The target is a bacterial Dabb family protein.

Target sequence: MLSHIVVFWLKDDLSDAQRSAFRKGLESLKAIESTRGVYIGAPAKTGDRPVIDKSYSIALTVLFETVPDLDAYQVHPVHQSFVKQFGPYWSQVLIYDYE

Starting minibinder: QLRLSRQARNAAVRFARRFGIDFDDDDFGNPAAIRRLARFAFDYTLRIFGGDEDEAREFERSIGENFGADDELEVAIRILAIFEV

Modelled complex:
């Protein structure tokens, strides 16, 4: 099982409507059949400790069985539409891939 | 010369590996390797926009603005991180 973790910092000047649209754009990725799970969330209320980074806006977790499944996801038309529309919305992104 | 974060560099290497482009972390000191990767990044962006060069260039400009990047090569590399999400 491959875990693909994406942490987004959205631009400070986005409206609430734009932030909502971004979240809905991430939800659209659930239609991509090569995934085994797609999960979206904001920083959780798990307490404030120095090791817990809550500075990001929203995070995406995608599970795959194989690397070819991740490759299929990243070239899928739904994914391409997402990055076309929403790529300009973030000022920083971090990606962690692990298995 | 490029001022790229570790994460942007890692995203570029992952993108190159996915498409069979010979590029690794040591190549960030090689201008020719960077230009080849940047050209591929724009060609890929152009395909995503259906060959519409005006839209692809506007996307590239918008990404450069978001990261405060003036260097065309830096913008091209940062675009690869967008496609890695």
């Amino acid at each position: 099982m491959l875990s693909h973790i994406v942490v987004f910092w959205l631009k400070d000047d986005l409206s609430d409507a734009q932030r909502s649209a971004f979240r809905k754009g991430l939800e659209s990725l659930k239609a991509i059949e090569s995934t085994r799970g797609v999960y979206i969330g904001a920083p959780a209320k798990t307490g404030d400790r120095p090791v817990i980074d809550k500075s990001y806006s929203i995070a995406l977790t995608v599970l795959f069985e194989t690397v070819p499944d991740l490759d299929a996801y990243q070239v899928h038309p739904v994914h391409q539409s997402f990055v076309k529309q929403f790529g300009p919305y973030w000022s920083q992104v971090l990606i962690y891939d692990y298995e | 010369q490029l001022r790229l974060s570790r994460q942007a560099r890692n995203a570029a290497v992952r993108f190159a590996r996915r498409f069979g482009i010979d590029f690794d972390d040591d190549d960030f000191g090689n201008p020719a390797a960077i230009r080849r990767l940047a050209r591929f990044a724009f060609d890929y962006t152009l395909r995503i926009f259906g060959g519409d060069e005006d839209e692809a260039r506007e996307f590239e400009r918008s990404i450069g603005e978001n990261f405060g990047a003036d260097d065309e090569l830096e913008v091209a590399i940062r675009i690869l991180a967008i496609f890695e999400v």

All structures and effects here are computed, so a prediction, not an experiment, decides each outcome.

The first mutant changes binder isoleucine 48 to valine, and against the starting design, our initial template, the predicted binding outcome is a wash. Ile48, in helix 3, rests against target Gln80 and Lys84, while valine, one carbon smaller, reaches only Gln80. The Lys84 contact seems dispensable at this position. The template keeps isoleucine.

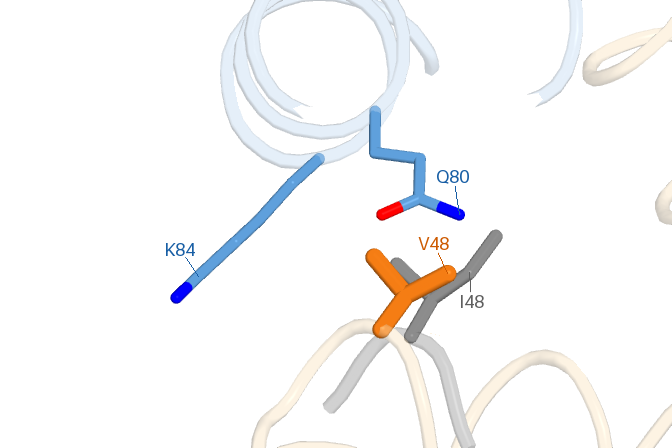
Isoleucine 48 to valine, with the old side chain in gray, the new one in orange, and target Gln80 and Lys84 in blue. In every panel, a dashed line is a polar contact in that particular model; the description keeps to bonds found in a majority of the models.

Arginine 18 to isoleucine, in binder helix 1, is predicted to strongly disfavor binding. Arginine lies against target Asp71 and Gln74 and hydrogen bonds to the latter, whereas isoleucine hardly reaches either. A short hydrocarbon is probably a poor match for this polar, acidic patch.

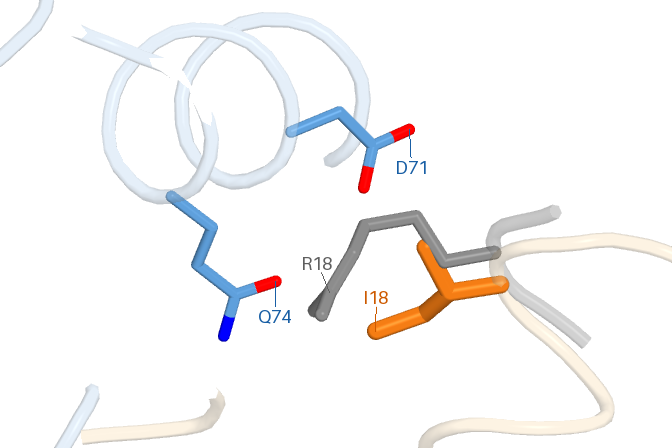
Arginine 18 to isoleucine, beside target Asp71 and Gln74.

The asparagine 66 to tryptophan substitution, in helix 4, greatly reduces predicted affinity. Asn66 hydrogen bonds to target Lys11 and the backbone of Pro88. Tryptophan keeps both partners, now bonding to Lys11 through its own backbone, and adds packing against target Pro88 and Tyr89. However, binder Arg18, Phe19 and Ile48 each lose packing, which suggests that the bulky ring is accommodated at a cost elsewhere.

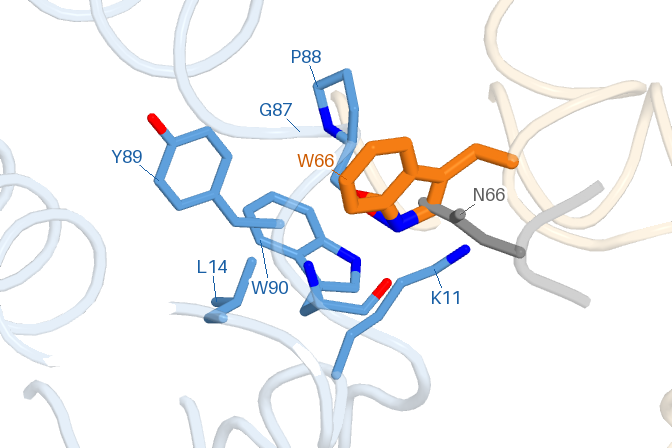
Asparagine 66 to tryptophan, among target residues including Lys11, Pro88 and Tyr89.

For phenylalanine 19 to asparagine, in helix 1, the computed call is worse. The ring leans on target Val75, while asparagine finds no lasting partner. That contact also disappears in the neutral valine 48 mutant, so its loss alone does not explain the result.

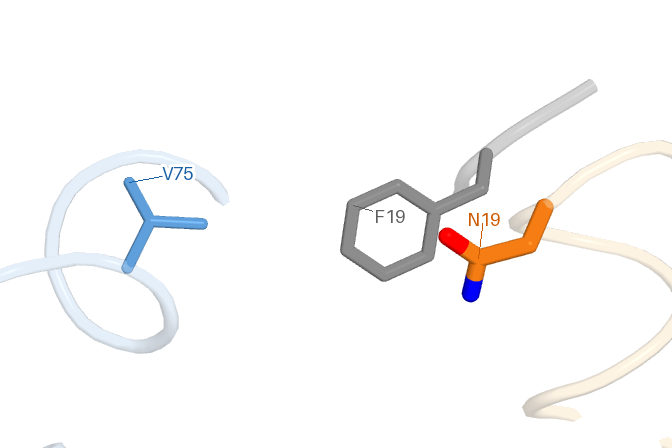
Phenylalanine 19 to asparagine, near target Val75.

In the glycine 64 to alanine mutant, the modelled interaction with the target is strengthened. Neither residue makes steady contact with the target. Elsewhere, binder Arg18 gains a salt bridge to target Asp71 and a hydrogen bond to its backbone, and binder Glu84 gains a hydrogen bond to target Gln74, although Phe19 leaves target Val75. Alanine favors helices more than glycine does, so it may act indirectly by steadying helix 4. This mutant becomes the template.

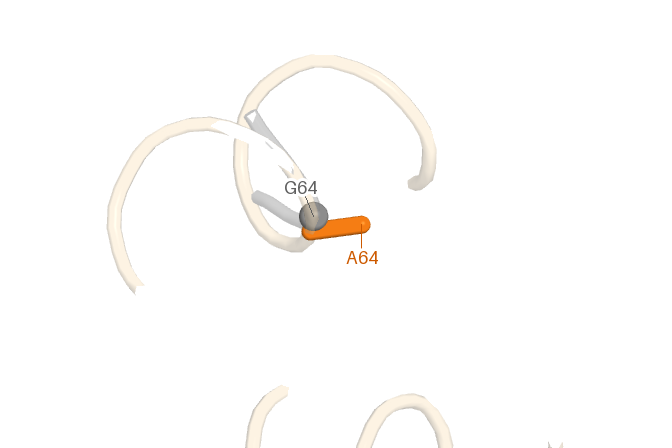
Glycine 64 to alanine, with no target residue close enough to draw.

According to the structural model, isoleucine 63 to asparagine decreases binding. In the new template, this helix 4 isoleucine covers target Gly87 and Pro88, which asparagine only grazes. That largely nonpolar surface probably offers an amide little in return for shedding its water.

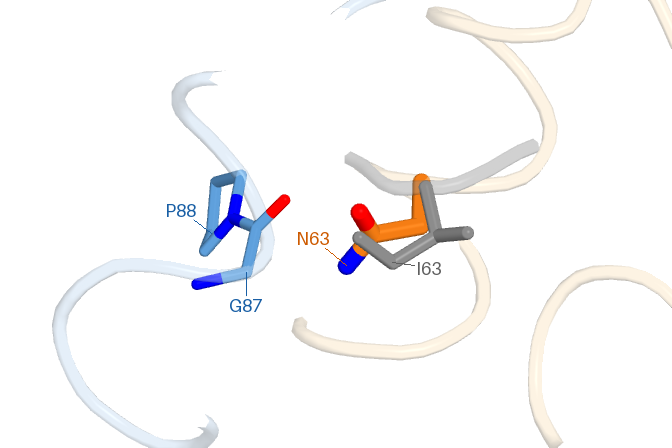
Isoleucine 63 to asparagine, facing target Gly87 and Pro88.

The predicted outcome for phenylalanine 49 to leucine, compared with the template, is a large loss. Both side chains reach from helix 3 to target Lys84, but distant links vanish, including the salt bridge from binder Arg14 to target Asp71. Simply touching the lysine with a hydrophobic group appears insufficient.

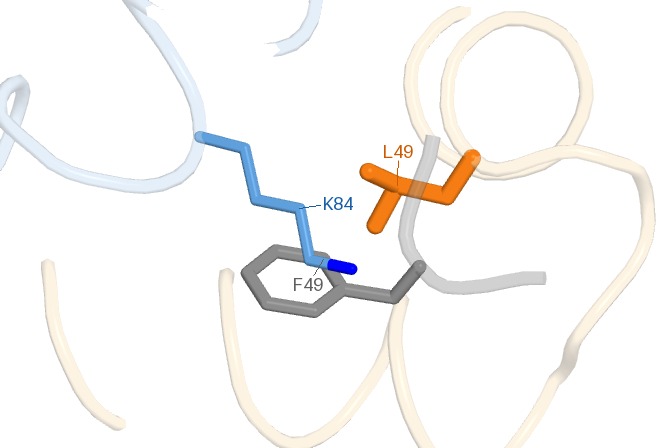
Phenylalanine 49 to leucine, next to target Lys84.

Phenylalanine 49 to tryptophan strongly disfavors binding in the model. The larger ring still meets target Lys84, but binder Phe59 loses its contact with that lysine, and Asn66 loses its bond to the backbone of target Pro88. With both a smaller and a larger replacement faring badly, the position probably depends on the particular shape of phenylalanine.

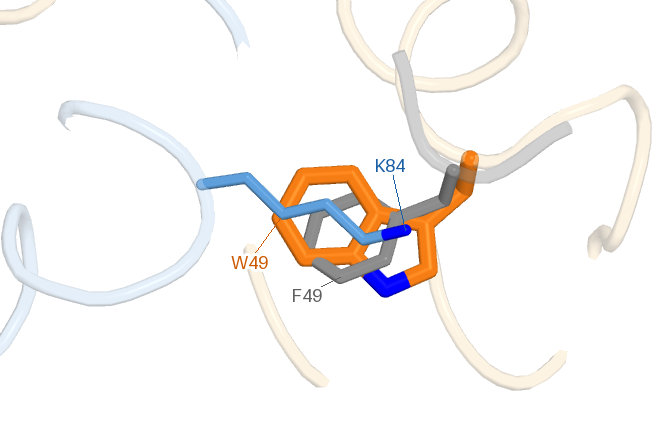
Phenylalanine 49 to tryptophan, next to target Lys84.

The arginine 18 to tyrosine substitution sharply reduces expected affinity. Tyrosine settles against target Asp71 and Val75, but gives up the salt bridge to Asp71 and the hydrogen bonds to the Asp71 backbone and Gln74. Taken with the isoleucine mutant, this suggests that the patch rewards a long, positively charged hydrogen bond donor more than packing alone.

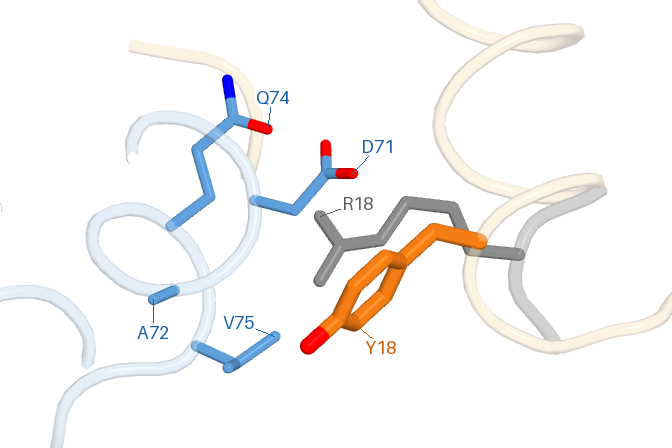
Arginine 18 to tyrosine, with target Asp71, Ala72, Gln74 and Val75.

For binder glutamate 84 to lysine, in helix 5, the prediction comes out worse. The residue's backbone still bonds to target Gln74, but its side chain bond to Gln74 and its backbone bond to target His4 are gone. Binder Val85 also loses contact with target Phe82, and Arg14 its salt bridge to target Asp71. A long, positive side chain may unsettle the binder's C-terminal end.

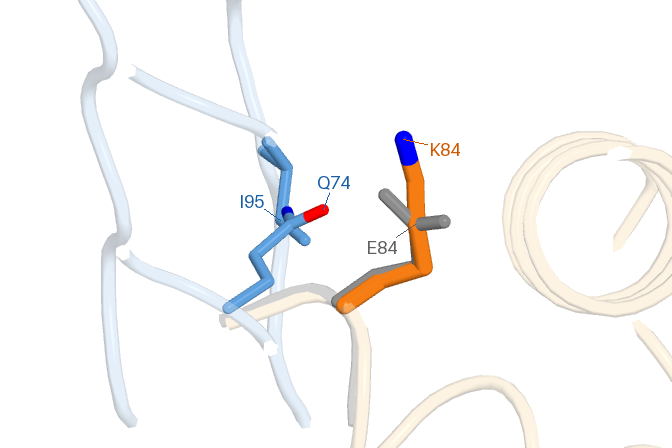
Glutamate 84 to lysine, near target Gln74 and Ile95.

In the isoleucine 82 to histidine mutant, the predicted interaction is stronger. Ile82, in binder helix 5, offers only packing to target Val83, Gly87 and Trp90. Histidine stays against the last two and hydrogen bonds to both Trp90 and the Gly87 backbone, while binder Phe59 picks up the Val83 contact. The gain plausibly comes from a ring that can pack and satisfy polar groups at once. His82 joins Ala64 in the template.

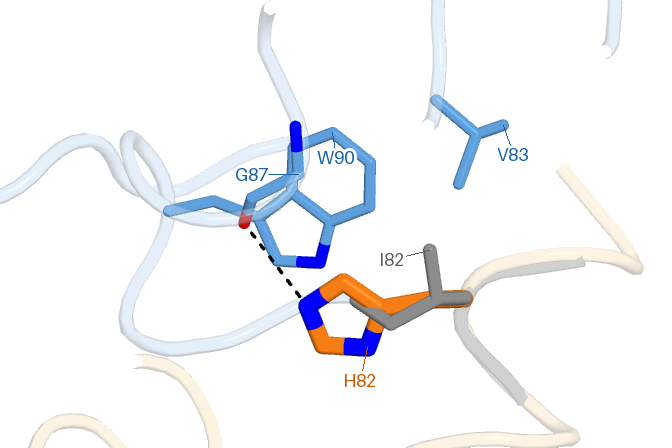
Isoleucine 82 to histidine, with target Val83, Gly87 and Trp90.

In the model, phenylalanine 67 to glutamate greatly decreases binding. The helix 4 ring lies across target Trp90, Ser91 and Gln92. Glutamate holds none of them, and the binder shifts on the target, bringing its Ile48 and Phe49 onto target Pro88. The ring therefore seems to help fix the binder's position.

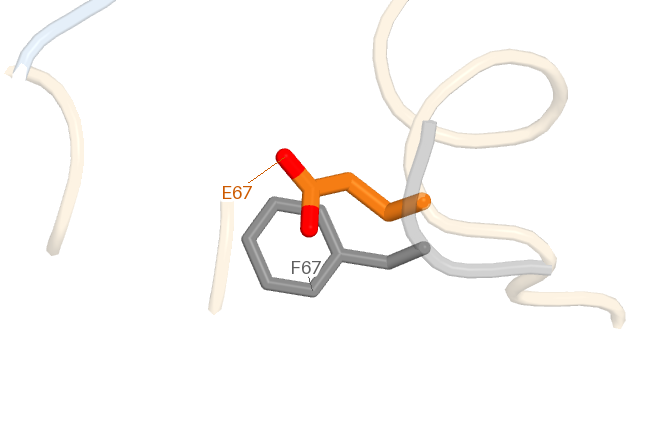
Phenylalanine 67 to glutamate, with the old binder overlaid on the new pose and no target residue near enough to draw.

Against the template, the computed outcome for phenylalanine 83 to threonine is a large loss. This helix 5 phenylalanine presses on target Val83, whereas threonine merely brushes target His79. Binder Tyr44 also loses its hydrogen bond to target Gln80. A small polar residue probably cannot fill the hydrophobic space the ring leaves.

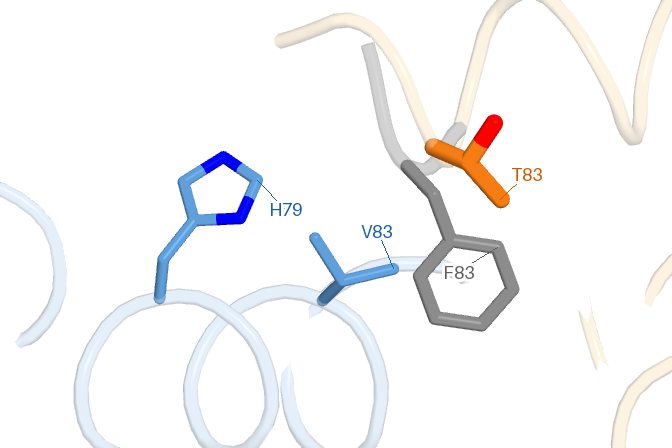
Phenylalanine 83 to threonine, beside target His79 and Val83.

Tyrosine 44 to asparagine, in helix 3, is predicted to disfavor binding. The hydrogen bond to target Gln80 disappears, and no other contact changes. Asparagine can form hydrogen bonds too, but is presumably too short to span this gap.

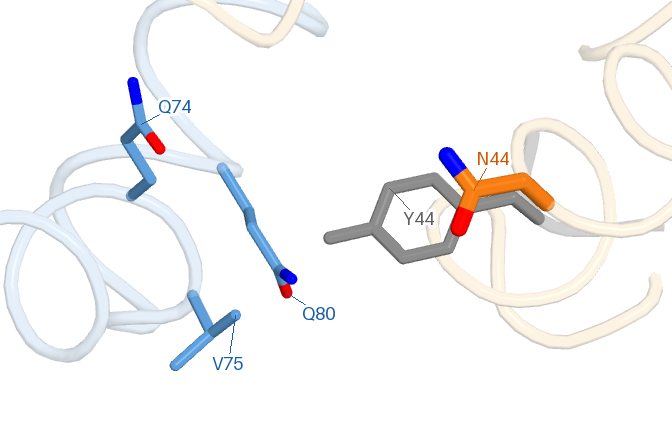
Tyrosine 44 to asparagine, with target Gln74, Val75 and Gln80.

The glutamate 84 to alanine substitution enhances predicted affinity. Like lysine, alanine keeps only the backbone bond to target Gln74, so the position's own contacts do not explain why the two differ. Binder Glu84 approaches the like-charged target Asp97 in the isoleucine 18 and tryptophan 66 mutants, and one possibility is that removing the acid helps, provided no long side chain takes its place. Ala84 enters the template.

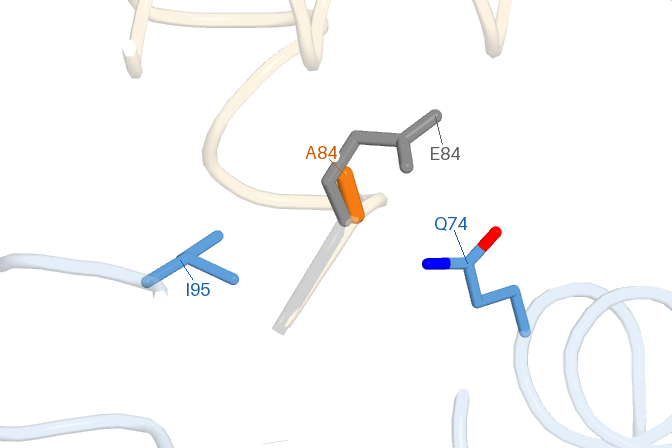
Glutamate 84 to alanine, near target Gln74 and Ile95.

For phenylalanine 59 to threonine, the computed call is far worse. Phe59 spans target Val83, Lys84 and Pro88, while threonine has no stable contact. Further along helix 4, binder Ser62 leaves target Pro88, and Asn66 loses its packing against target Lys11 and its bond to the Pro88 backbone. The ring likely holds this stretch of helix against the target.

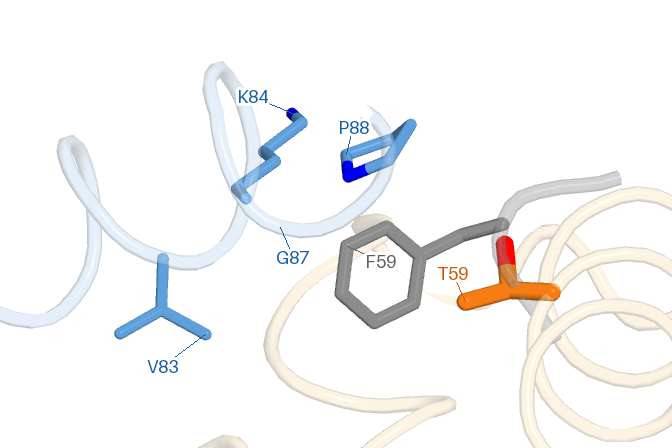
Phenylalanine 59 to threonine, facing target Val83, Lys84, Gly87 and Pro88.

The best design overall carries glycine 64 to alanine, isoleucine 82 to histidine and glutamate 84 to alanine. It is predicted to bind far better than the starting design, and its interface is modelled with confidence.

Final sequence: QLRLSRQARNAAVRFARRFGIDFDDDDFGNPAAIRRLARFAFDYTLRIFGGDEDEAREFERSIAENFGADDELEVAIRILAHFAV

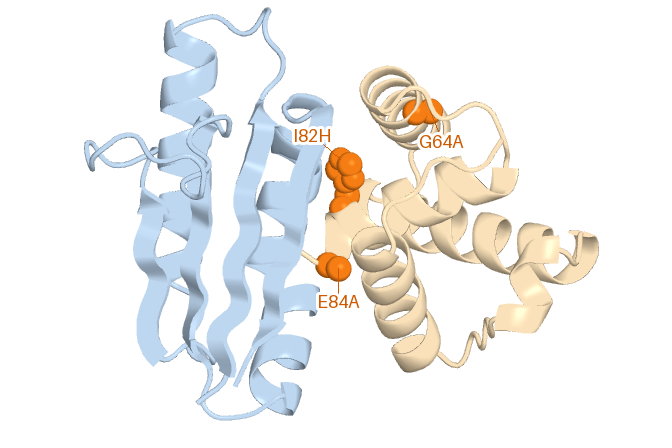
The final complex, with the target in pale blue, the binder in pale orange, and the side chains that differ from the start as orange spheres.

For this target, the predictions favor an aromatic core with well placed polar contacts around it. Phenylalanines at binder positions 49, 59 and 83 cover target Val83, Lys84 and Pro88, and another at 67 lies along target Trp90 to Gln92. Position 63 does better with isoleucine than asparagine, and 48 accepts isoleucine or valine. Binder Val85, never substituted here, tucks against target Val6, Phe8 and Trp90.

Among the polar positions, the predictions favor arginine at 18 for target Asp71 and Gln74, tyrosine at 44 to reach target Gln80, compact asparagine at 66 beside target Lys11 and Pro88, and histidine at 82 for target Gly87 and Trp90. Alanine is preferred at 64 and 84, where its side chain needs no partner on the target. They argue against trading the core rings for small polar or charged residues, resizing the side chain at 49, removing the charge at 18, and placing asparagine at 19, tryptophan at 66 or lysine at 84.